Designing a minibinder for an Rrf2 family transcriptional regulator

The target is an Rrf2 family transcriptional regulator from Verrucomicrobiota, possibly a single domain of it. The binder is a helical miniprotein of 90 residues.

Target sequence: MRISRRAEYALRALLLIARDQEEKIHQIQELSERGNIPVKFLEQILLHLRNEGLLSSKRGVGGGYSLRKRPSDIAVLDIVELLDGPIAPLPCALERSADPCGCPDPLHCPLRPLMQQTREMIRDLFSSKTLQDLLDESRGEHALAFEI

Starting binder: DAELRRLFRRAARAFRRYLRRRGFRRSRRRTRRARRRRRERLLLEFAAFLDDYLEEQGVDEEELHRLMDLLVDRFERLLERRARRRRGRR

A model of the two together, with the target as the first chain:
Amino acid sequence: MRISRRAEYALRALLLIARDQEEKIHQIQELSERGNIPVKFLEQILLHLRNEGLLSSKRGVGGGYSLRKRPSDIAVLDIVELLDGPIAPLPCALERSADPCGCPDPLHCPLRPLMQQTREMIRDLFSSKTLQDLLDESRGEHALAFEI
Amino acid sequence: DAELRRLFRRAARAFRRYLRRRGFRRSRRRTRRARRRRRERLLLEFAAFLDDYLEEQGVDEEELHRLMDLLVDRFERLLERRARRRRGRR
């Protein structure tokens, strides 16, 4: 299991927007260049985030995107699950998994409790961190690494 | 440009298989708004799929970005043409 490229790129874009909130409006080309994200991929990511209520958009010359919520109100988990759906190290970790896990005895699978516990640990960590928390942690240590 | 068209056709076929494995639901009766949102989600899914697909083909990062832009744009135009044909049948 890994975080998808679309979730990774969404987080990069949101962190760039959150860092420079004084400008309020961020253009796609700027975000694409600073985040090293393919522009057409980023376009679809930003549209999805707007449709889900995280971003506002402005059309026309000088248009772009801005946050509709404070960075302190946006948990990392919110973004990851918005883009990728429920986090699960194996499908059996999901309470309502309809997909066969390939286990010979799914009702007595010894891996299922471990995978459920792993899922909850990941969810707990991601829900405990907001975009603001990530920005605050990076100010004293590192620049955003993906601005190369 | 014939190479780009061939790549698009291969990617689109692989994308269809990808969607079937994920159980992507087909539209039955939808409002105009719901159909628009479905197209937007489909574009996002295609872009995400294509990023992985091109990486598997051994495409380097710079070329991947260029091909992503070209192929996603082509897919978007395809979806727009299909939407226009549906309106024209009314």

The site on the target is mostly helical. It includes a basic patch near the N-terminus (R2, R5 and R6), the loop residues N36 and P38, and a helical stretch from V39 to N51 that mixes nonpolar side chains such as F41, I45 and L47 with polar ones such as K40, Q44 and H48. The binder faces it mainly with helices 2 and 3.

Every structure and binding effect described here is predicted by computation, not measured. Each variant is made from, and compared with, the current lead, meaning the best design so far, which at first is the starting binder. All changes are in the binder.

1. What does L44S, in helix 2, do? Prediction: The modelled interface deteriorates sharply. Leucine rests against target Q44, I45 and H48, whereas the serine variant cannot be placed on the target with confidence. A small polar side chain probably leaves too much of this partly nonpolar surface uncovered.

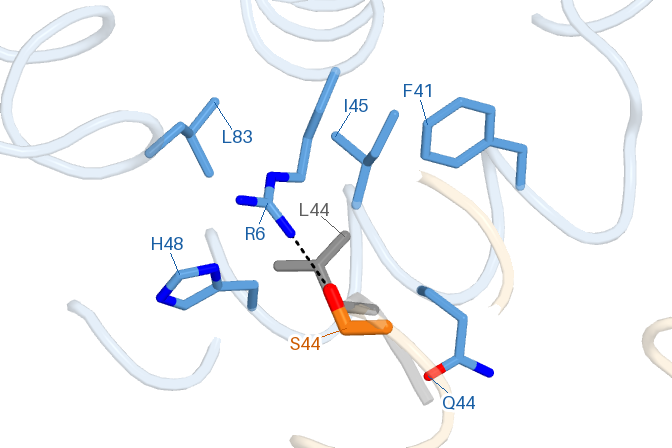
L44S is shown near target Q44, I45 and H48, with the old side chain in gray, the new one in orange and target residues in blue. The close-ups each come from a single predicted structure, whose polar contacts are dashed; only those that persist from model to model count as bonds in the text.

2. How does L44I fare at the same position? Prediction: The modelled interface deteriorates. Isoleucine meets target Q44, I45 and H48 just as leucine does, so the contacts do not explain the loss. The two residues are equal in size, but isoleucine branches closer to the backbone, which may suit the helix or this surface less well.

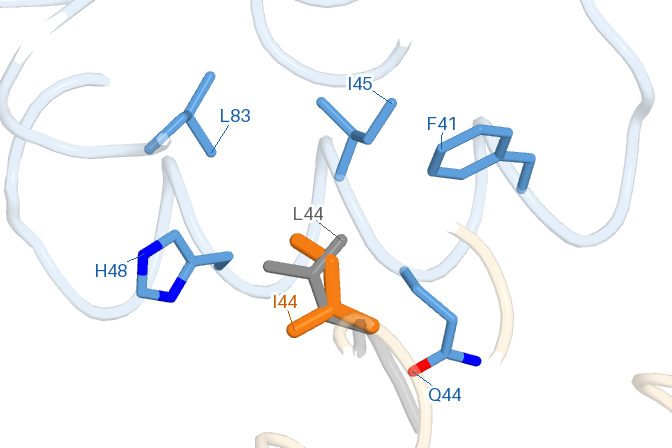
L44I is shown with target F41, Q44, I45 and H48.

3. What follows from E45Y, in helix 2? Prediction: There is a large deterioration in the modelled interface. Glutamate forms a salt bridge with target R6, and with tyrosine no reliable bound arrangement emerges. Losing the charge pair and having to accommodate a bulky ring may both contribute.

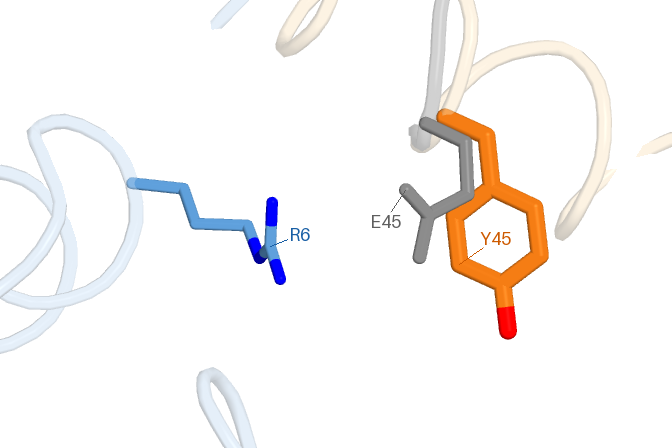
E45Y is shown beside target R6.

4. What is the effect of D69N, in helix 3? Prediction: The modelled interface improves, and this variant becomes the current lead. Both side chains hydrogen-bond to the backbone of target V39 and K40 and lie against K40, so the contacts show no reason for the gain. One possibility is that a neutral amide makes these bonds while paying less than a carboxylate to shed its water.

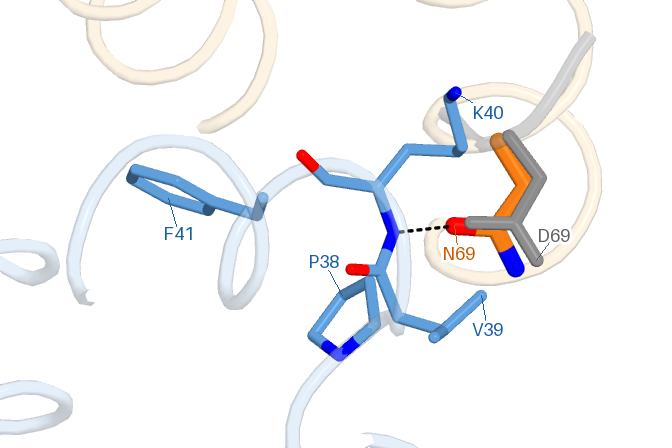
D69N is shown with target P38, V39, K40 and F41.

5. What happens with D73E, one turn further along helix 3? Prediction: The modelled interface stays about the same, and the current lead keeps D73. Aspartate forms a salt bridge with target K40, while the longer glutamate only grazes that lysine. This suggests that the exact pairing matters little, at least while a negative charge remains nearby.

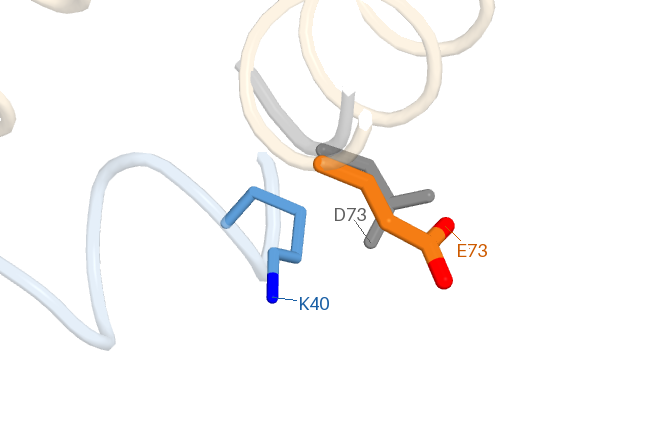
D73E is shown beside target K40.

6. How do R37I, L44M and A48G in helix 2 act together with E61W in helix 3? Prediction: The modelled interface deteriorates greatly. Position 37 loses its contact with target N51, and glycine gives up alanine's packing against target R6, only brushing F41. Methionine keeps leucine's partners and also reaches target R6, while tryptophan retains a hydrogen bond to target N36 and adds packing there. The lost contacts and glycine's tendency to loosen helices could outweigh these additions, but no single change can be blamed.

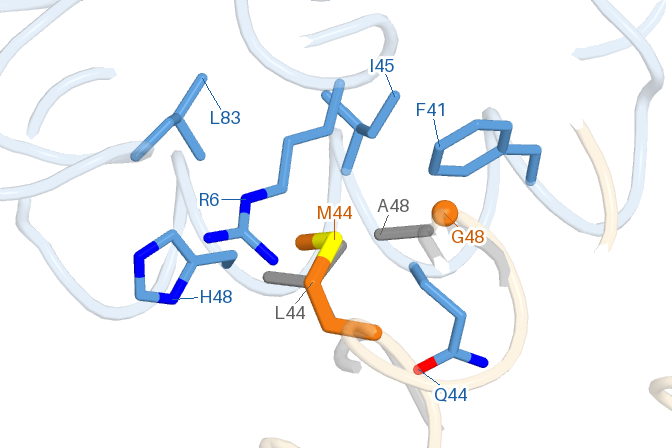
L44M and A48G are shown with target R6, F41, Q44, I45 and H48.

7. What comes of R37L, L44N and A48Y in helix 2, with H65S in helix 3? Prediction: Together they make the modelled interface deteriorate markedly. Asparagine trades leucine's packing for hydrogen bonds to target Q44. Tyrosine extends from target R6 to F41 and H48, hydrogen-bonding to the histidine. Position 37 lets go of target N51, and serine merely skims P38 where histidine covers target N36, I37 and P38. The binder also shifts, bringing its A47 onto target Q44 and its L64 onto target R5, but breaking the contacts of its E40 and E45. The new contacts apparently cannot replace the old ones.

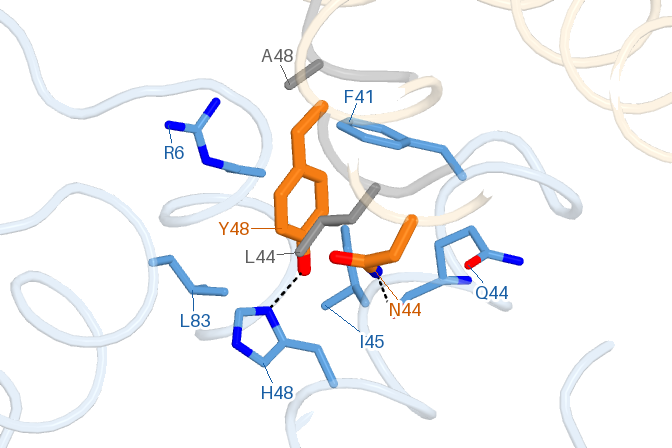
L44N and A48Y are shown with target R6, F41, Q44 and H48.

8. What is the result of E45Q, A47P and A48E in helix 2, plus N69G in helix 3? Prediction: The modelled interface deteriorates severely, leaving no dependable placement. In the current lead, E45 and A48 meet target R6, A47 meets target F41, and N69 bonds to the target backbone. The changes remove the charge at 45 and the bonding side chain at 69, and proline and glycine can each destabilize a helix. Any of these could contribute.

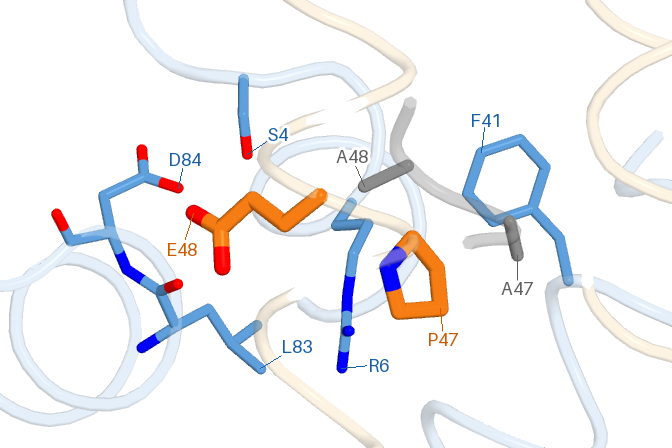
A48E and A47P are shown with target S4, R6 and F41.

9. How does the design respond to M68I, in helix 3? Prediction: The modelled interface improves, so I68 joins N69 in the current lead. Methionine lies against target P38 and F41, and isoleucine against P38 alone, so added contact is not the explanation. A compact side chain with less flexibility to lose on binding may suit this nonpolar spot.

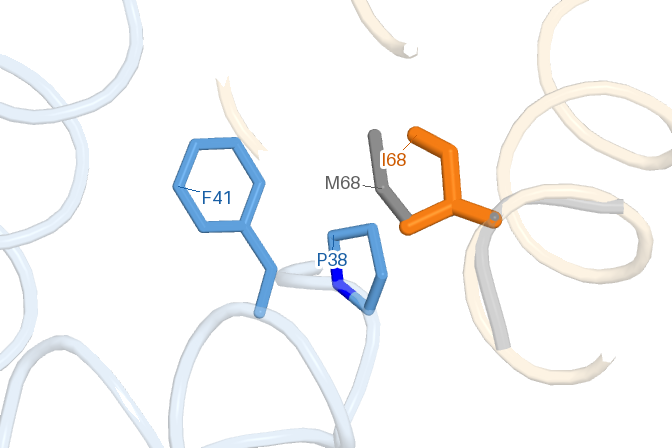
M68I is shown with target P38 and F41.

10. What does L43Y, in helix 2, bring? Prediction: It brings a deterioration in the modelled interface. Tyrosine rests on target Q44 as leucine does, and binder E76 even gains a hydrogen bond to that glutamine. The contacts leave the result unexplained, though the larger ring may be awkward to fit.

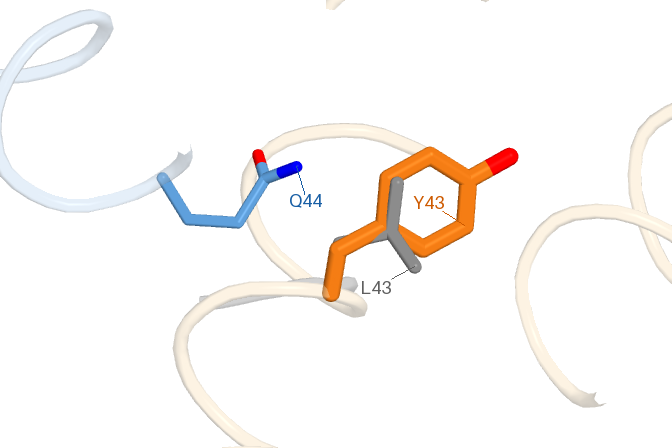
L43Y is shown beside target Q44.

11. What happens when A12L in helix 1 accompanies L43A, A48Q and L54F in helix 2? Prediction: The modelled interface improves, and all four changes enter the current lead. Glutamine keeps alanine's packing against target R6 and F41 and adds hydrogen bonds to the backbone of target R5 and R6. A43 still meets target Q44, while positions 12 and 54 have no lasting target contact before or after. Binder L44, I68 and D73 gain packing against target R6, F41 and K40 respectively, and binder R22 no longer sits near the like charge of target R6. The new hydrogen bonds are a plausible cause, but A48Q is not tested alone.

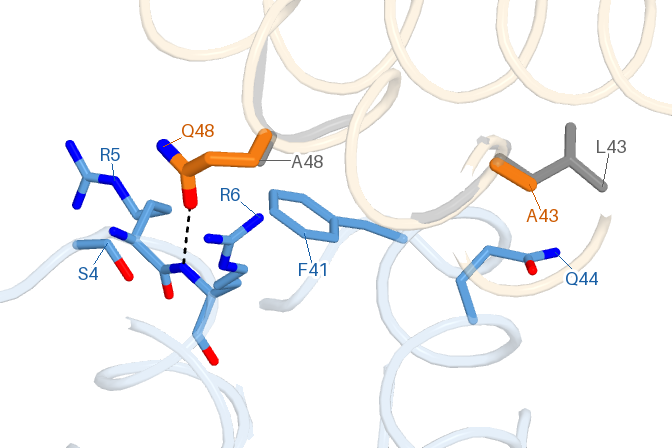
A48Q and L43A are shown with target R5, R6, F41 and Q44.

12. Where does E45P, in helix 2, leave the design? Prediction: The modelled interface deteriorates. The salt bridge to target R6 gives way to a glancing contact, and binder R37 comes away from target N51. Proline has neither a charge nor a backbone NH, so it probably disturbs the helix as well as removing the ion pair.

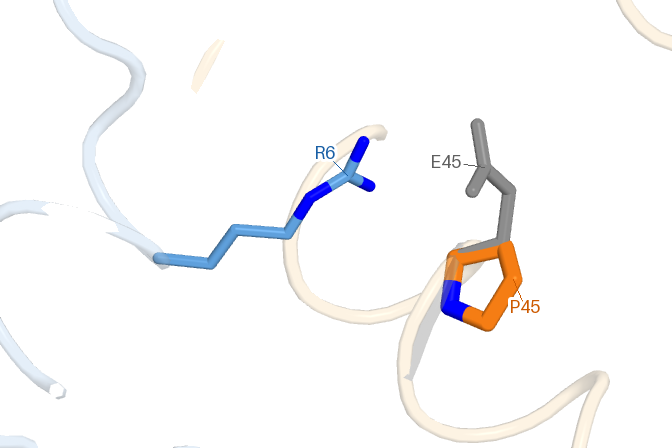
E45P is shown beside target R6.

13. How do E40W, L44F, Q48L and D51Q, all in helix 2, fare as a group? Prediction: The modelled interface deteriorates steeply, and no convincing complex forms. In the current lead, E40 hydrogen-bonds to target N51, L44 fits among several target side chains, Q48 bonds to the target backbone and D51 pairs with target R5. Bulkier rings at 40 and 44 may crowd the site, while the changes at 48 and 51 remove an amide and a charge. Their separate shares are unknown.

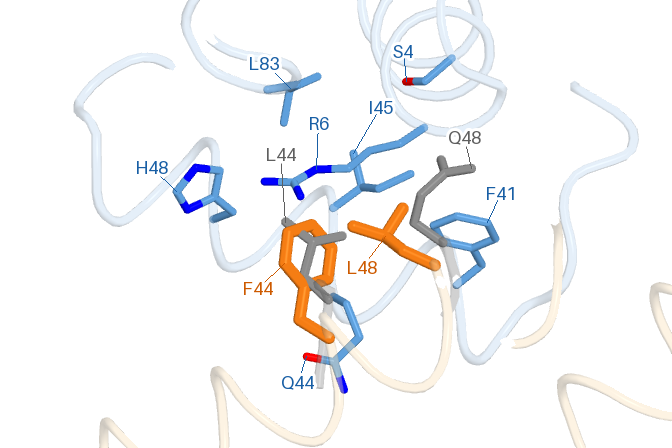
L44F and Q48L are shown with target R6, F41, Q44, I45 and H48.

14. What about R22M in helix 1, with A43M, E45S and A47H in helix 2? Prediction: The modelled interface deteriorates by a wide margin, and the binder's position becomes uncertain. R22 has no stable target contact in the current lead, but E45 pairs with target R6, and A43 and A47 sit against target Q44 and F41. Serine cannot supply the salt bridge, and larger residues in place of the alanines may push the helix away.

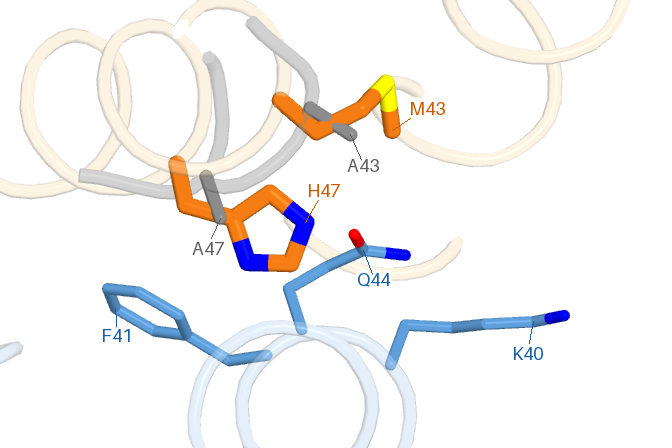
A47H and A43M are shown with target K40, F41 and Q44.

15. What do E40L in helix 2 and E61M, D73E and E76R in helix 3 produce? Prediction: They produce a major deterioration in the modelled interface, with no trustworthy placement. In the current lead, E40 meets target L47 and N51, E61 hardly reaches target N36, and D73 and E76 both form salt bridges with target K40. E76 also bonds to target Q44. Arginine at 76 could relieve repulsion from target E43, but would put a positive charge near K40. D73E alone makes little difference in variant 5, so losing three acidic residues against a basic site is the likelier cause.

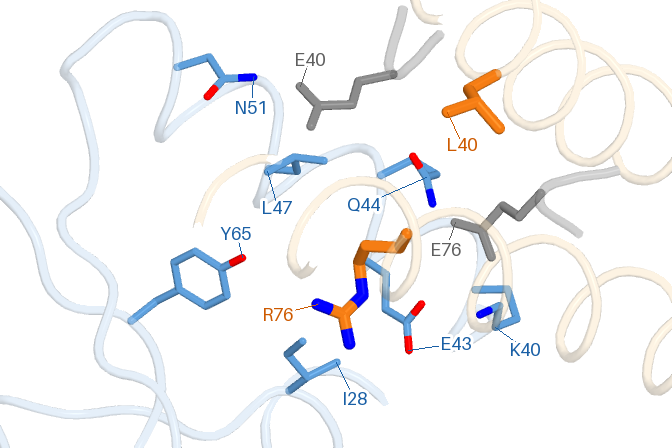
E40L and E76R are shown with target K40, E43, Q44, L47 and N51, with the variant laid onto the earlier design's pose.

16. What is the outcome of Q48G and F54L in helix 2, with N69D and R87G in helix 3? Prediction: The modelled interface deteriorates strongly. Glycine loses the hydrogen bonds to the backbone of target R5 and R6 and keeps only a faint touch on F41. Binder L44 also leaves target F41, and binder E55 loses its salt bridge with target R2. D69 keeps asparagine's contacts, and positions 54 and 87 make no consistent contact either way. Losing Q48 and undoing the favorable change of variant 4 probably both count.

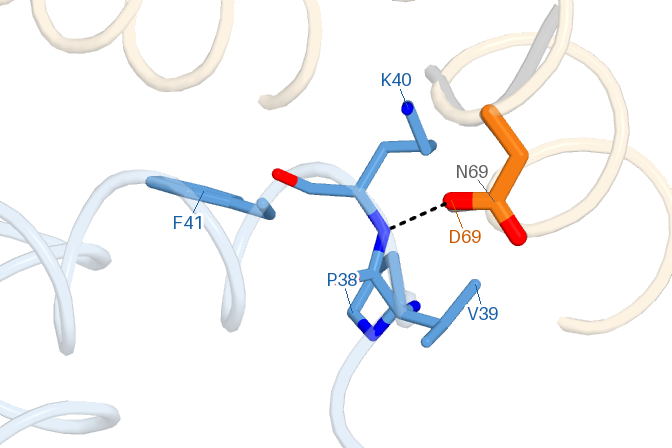
N69D is shown with target P38, V39, K40 and F41.

17. How does E40Q, in helix 2, compare? Prediction: The modelled interface is essentially unchanged, and E40 stays in the current lead. Both residues lie against target L47 and hydrogen-bond to target N51. Length and hydrogen bonding therefore seem to matter more here than charge.

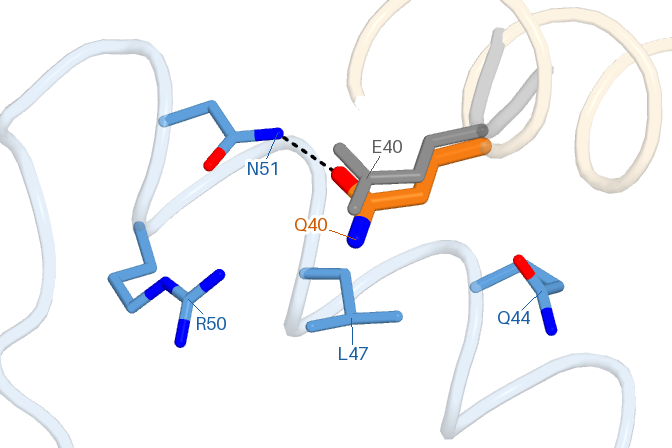
E40Q is shown with target Q44, L47, R50 and N51.

18. What does N69H, in helix 3, do? Prediction: The modelled interface deteriorates sharply. Asparagine lies against target P38 and K40 and hydrogen-bonds to the backbone of V39 and K40. Histidine touches V39 and K40 but makes neither bond. Since aspartate and asparagine both make them, this spot appears to call for a short polar group with a geometry that the ring cannot match.

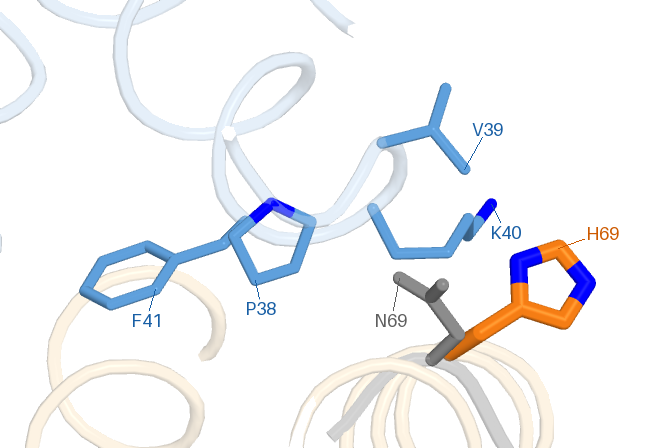
N69H is shown with target P38, V39, K40 and F41.

19. What follows from R22S in helix 1, with R37A, E40A and L44Y in helix 2? Prediction: The modelled interface deteriorates greatly. Both alanines lose contact with target N51, and A40 only brushes target Q44 and L47. Tyrosine gains a hydrogen bond to target R6 and keeps leucine's partners except F41. Binder Q48 loses its bond to target R5 and binder D73 its packing against target K40, while position 22 still has no regular contact. Trimming two long side chains and enlarging position 44 may both unsettle the fit.

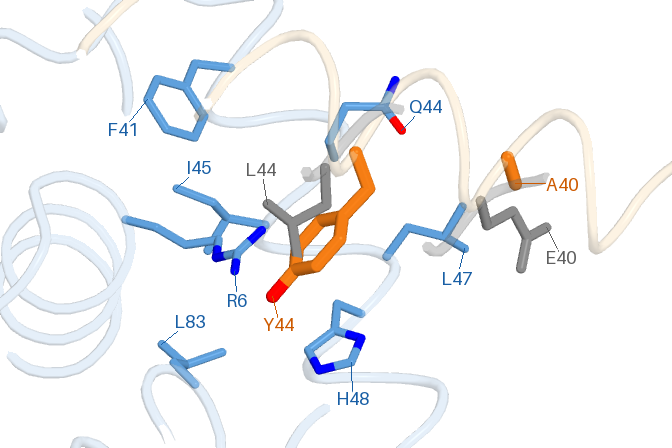
L44Y and E40A are shown with target R6, F41, Q44, L47 and H48.

The best design overall is variant 11, which carries A12L, L43A, A48Q, L54F, M68I and D69N. Its modelled interface is far better than that of the starting binder and is predicted with confidence.

Final binder: DAELRRLFRRALRAFRRYLRRRGFRRSRRRTRRARRRRRERLALEFAQFLDDYFEEQGVDEEELHRLINLLVDRFERLLERRARRRRGRR

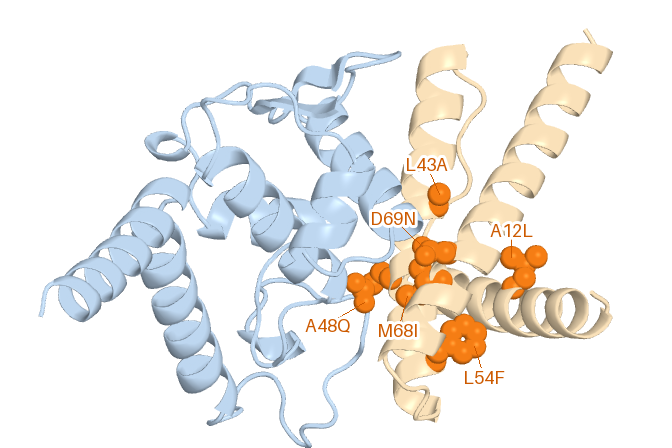
The whole final complex is shown with the target in pale blue, the binder in pale orange and the side chains that differ from the start as orange spheres.

On binder helix 2, the predictions favor leucine at 44, set among target R6, F41, Q44, I45 and H48, where even isoleucine does worse. They also favor glutamate at 45 opposite target R6, and binder D51 and E55 extend the charge pairing to target R5 and R2. The best design has small residues at 43 and 47 and a glutamine at 48 that reaches the target backbone, although support for these comes mostly from combined changes. At 40, either glutamate or glutamine serves to engage target L47 and N51.

On binder helix 3, the predictions favor isoleucine at 68 against target P38 and F41, and asparagine at 69 bonding to the backbone of target V39 and K40. Acidic residues at 73 and 76 complement target K40, with either aspartate or glutamate tolerated at 73.

The single changes argue against serine at 44, tyrosine at 43 or 45, proline at 45 and histidine at 69. With less certainty, the combined changes argue against glycine or proline elsewhere on the contacting face, and against removing several acidic residues at once. Overall, the predictions favor closely fitted nonpolar side chains, amides that reach the target backbone, and negative charges facing its arginines and lysine.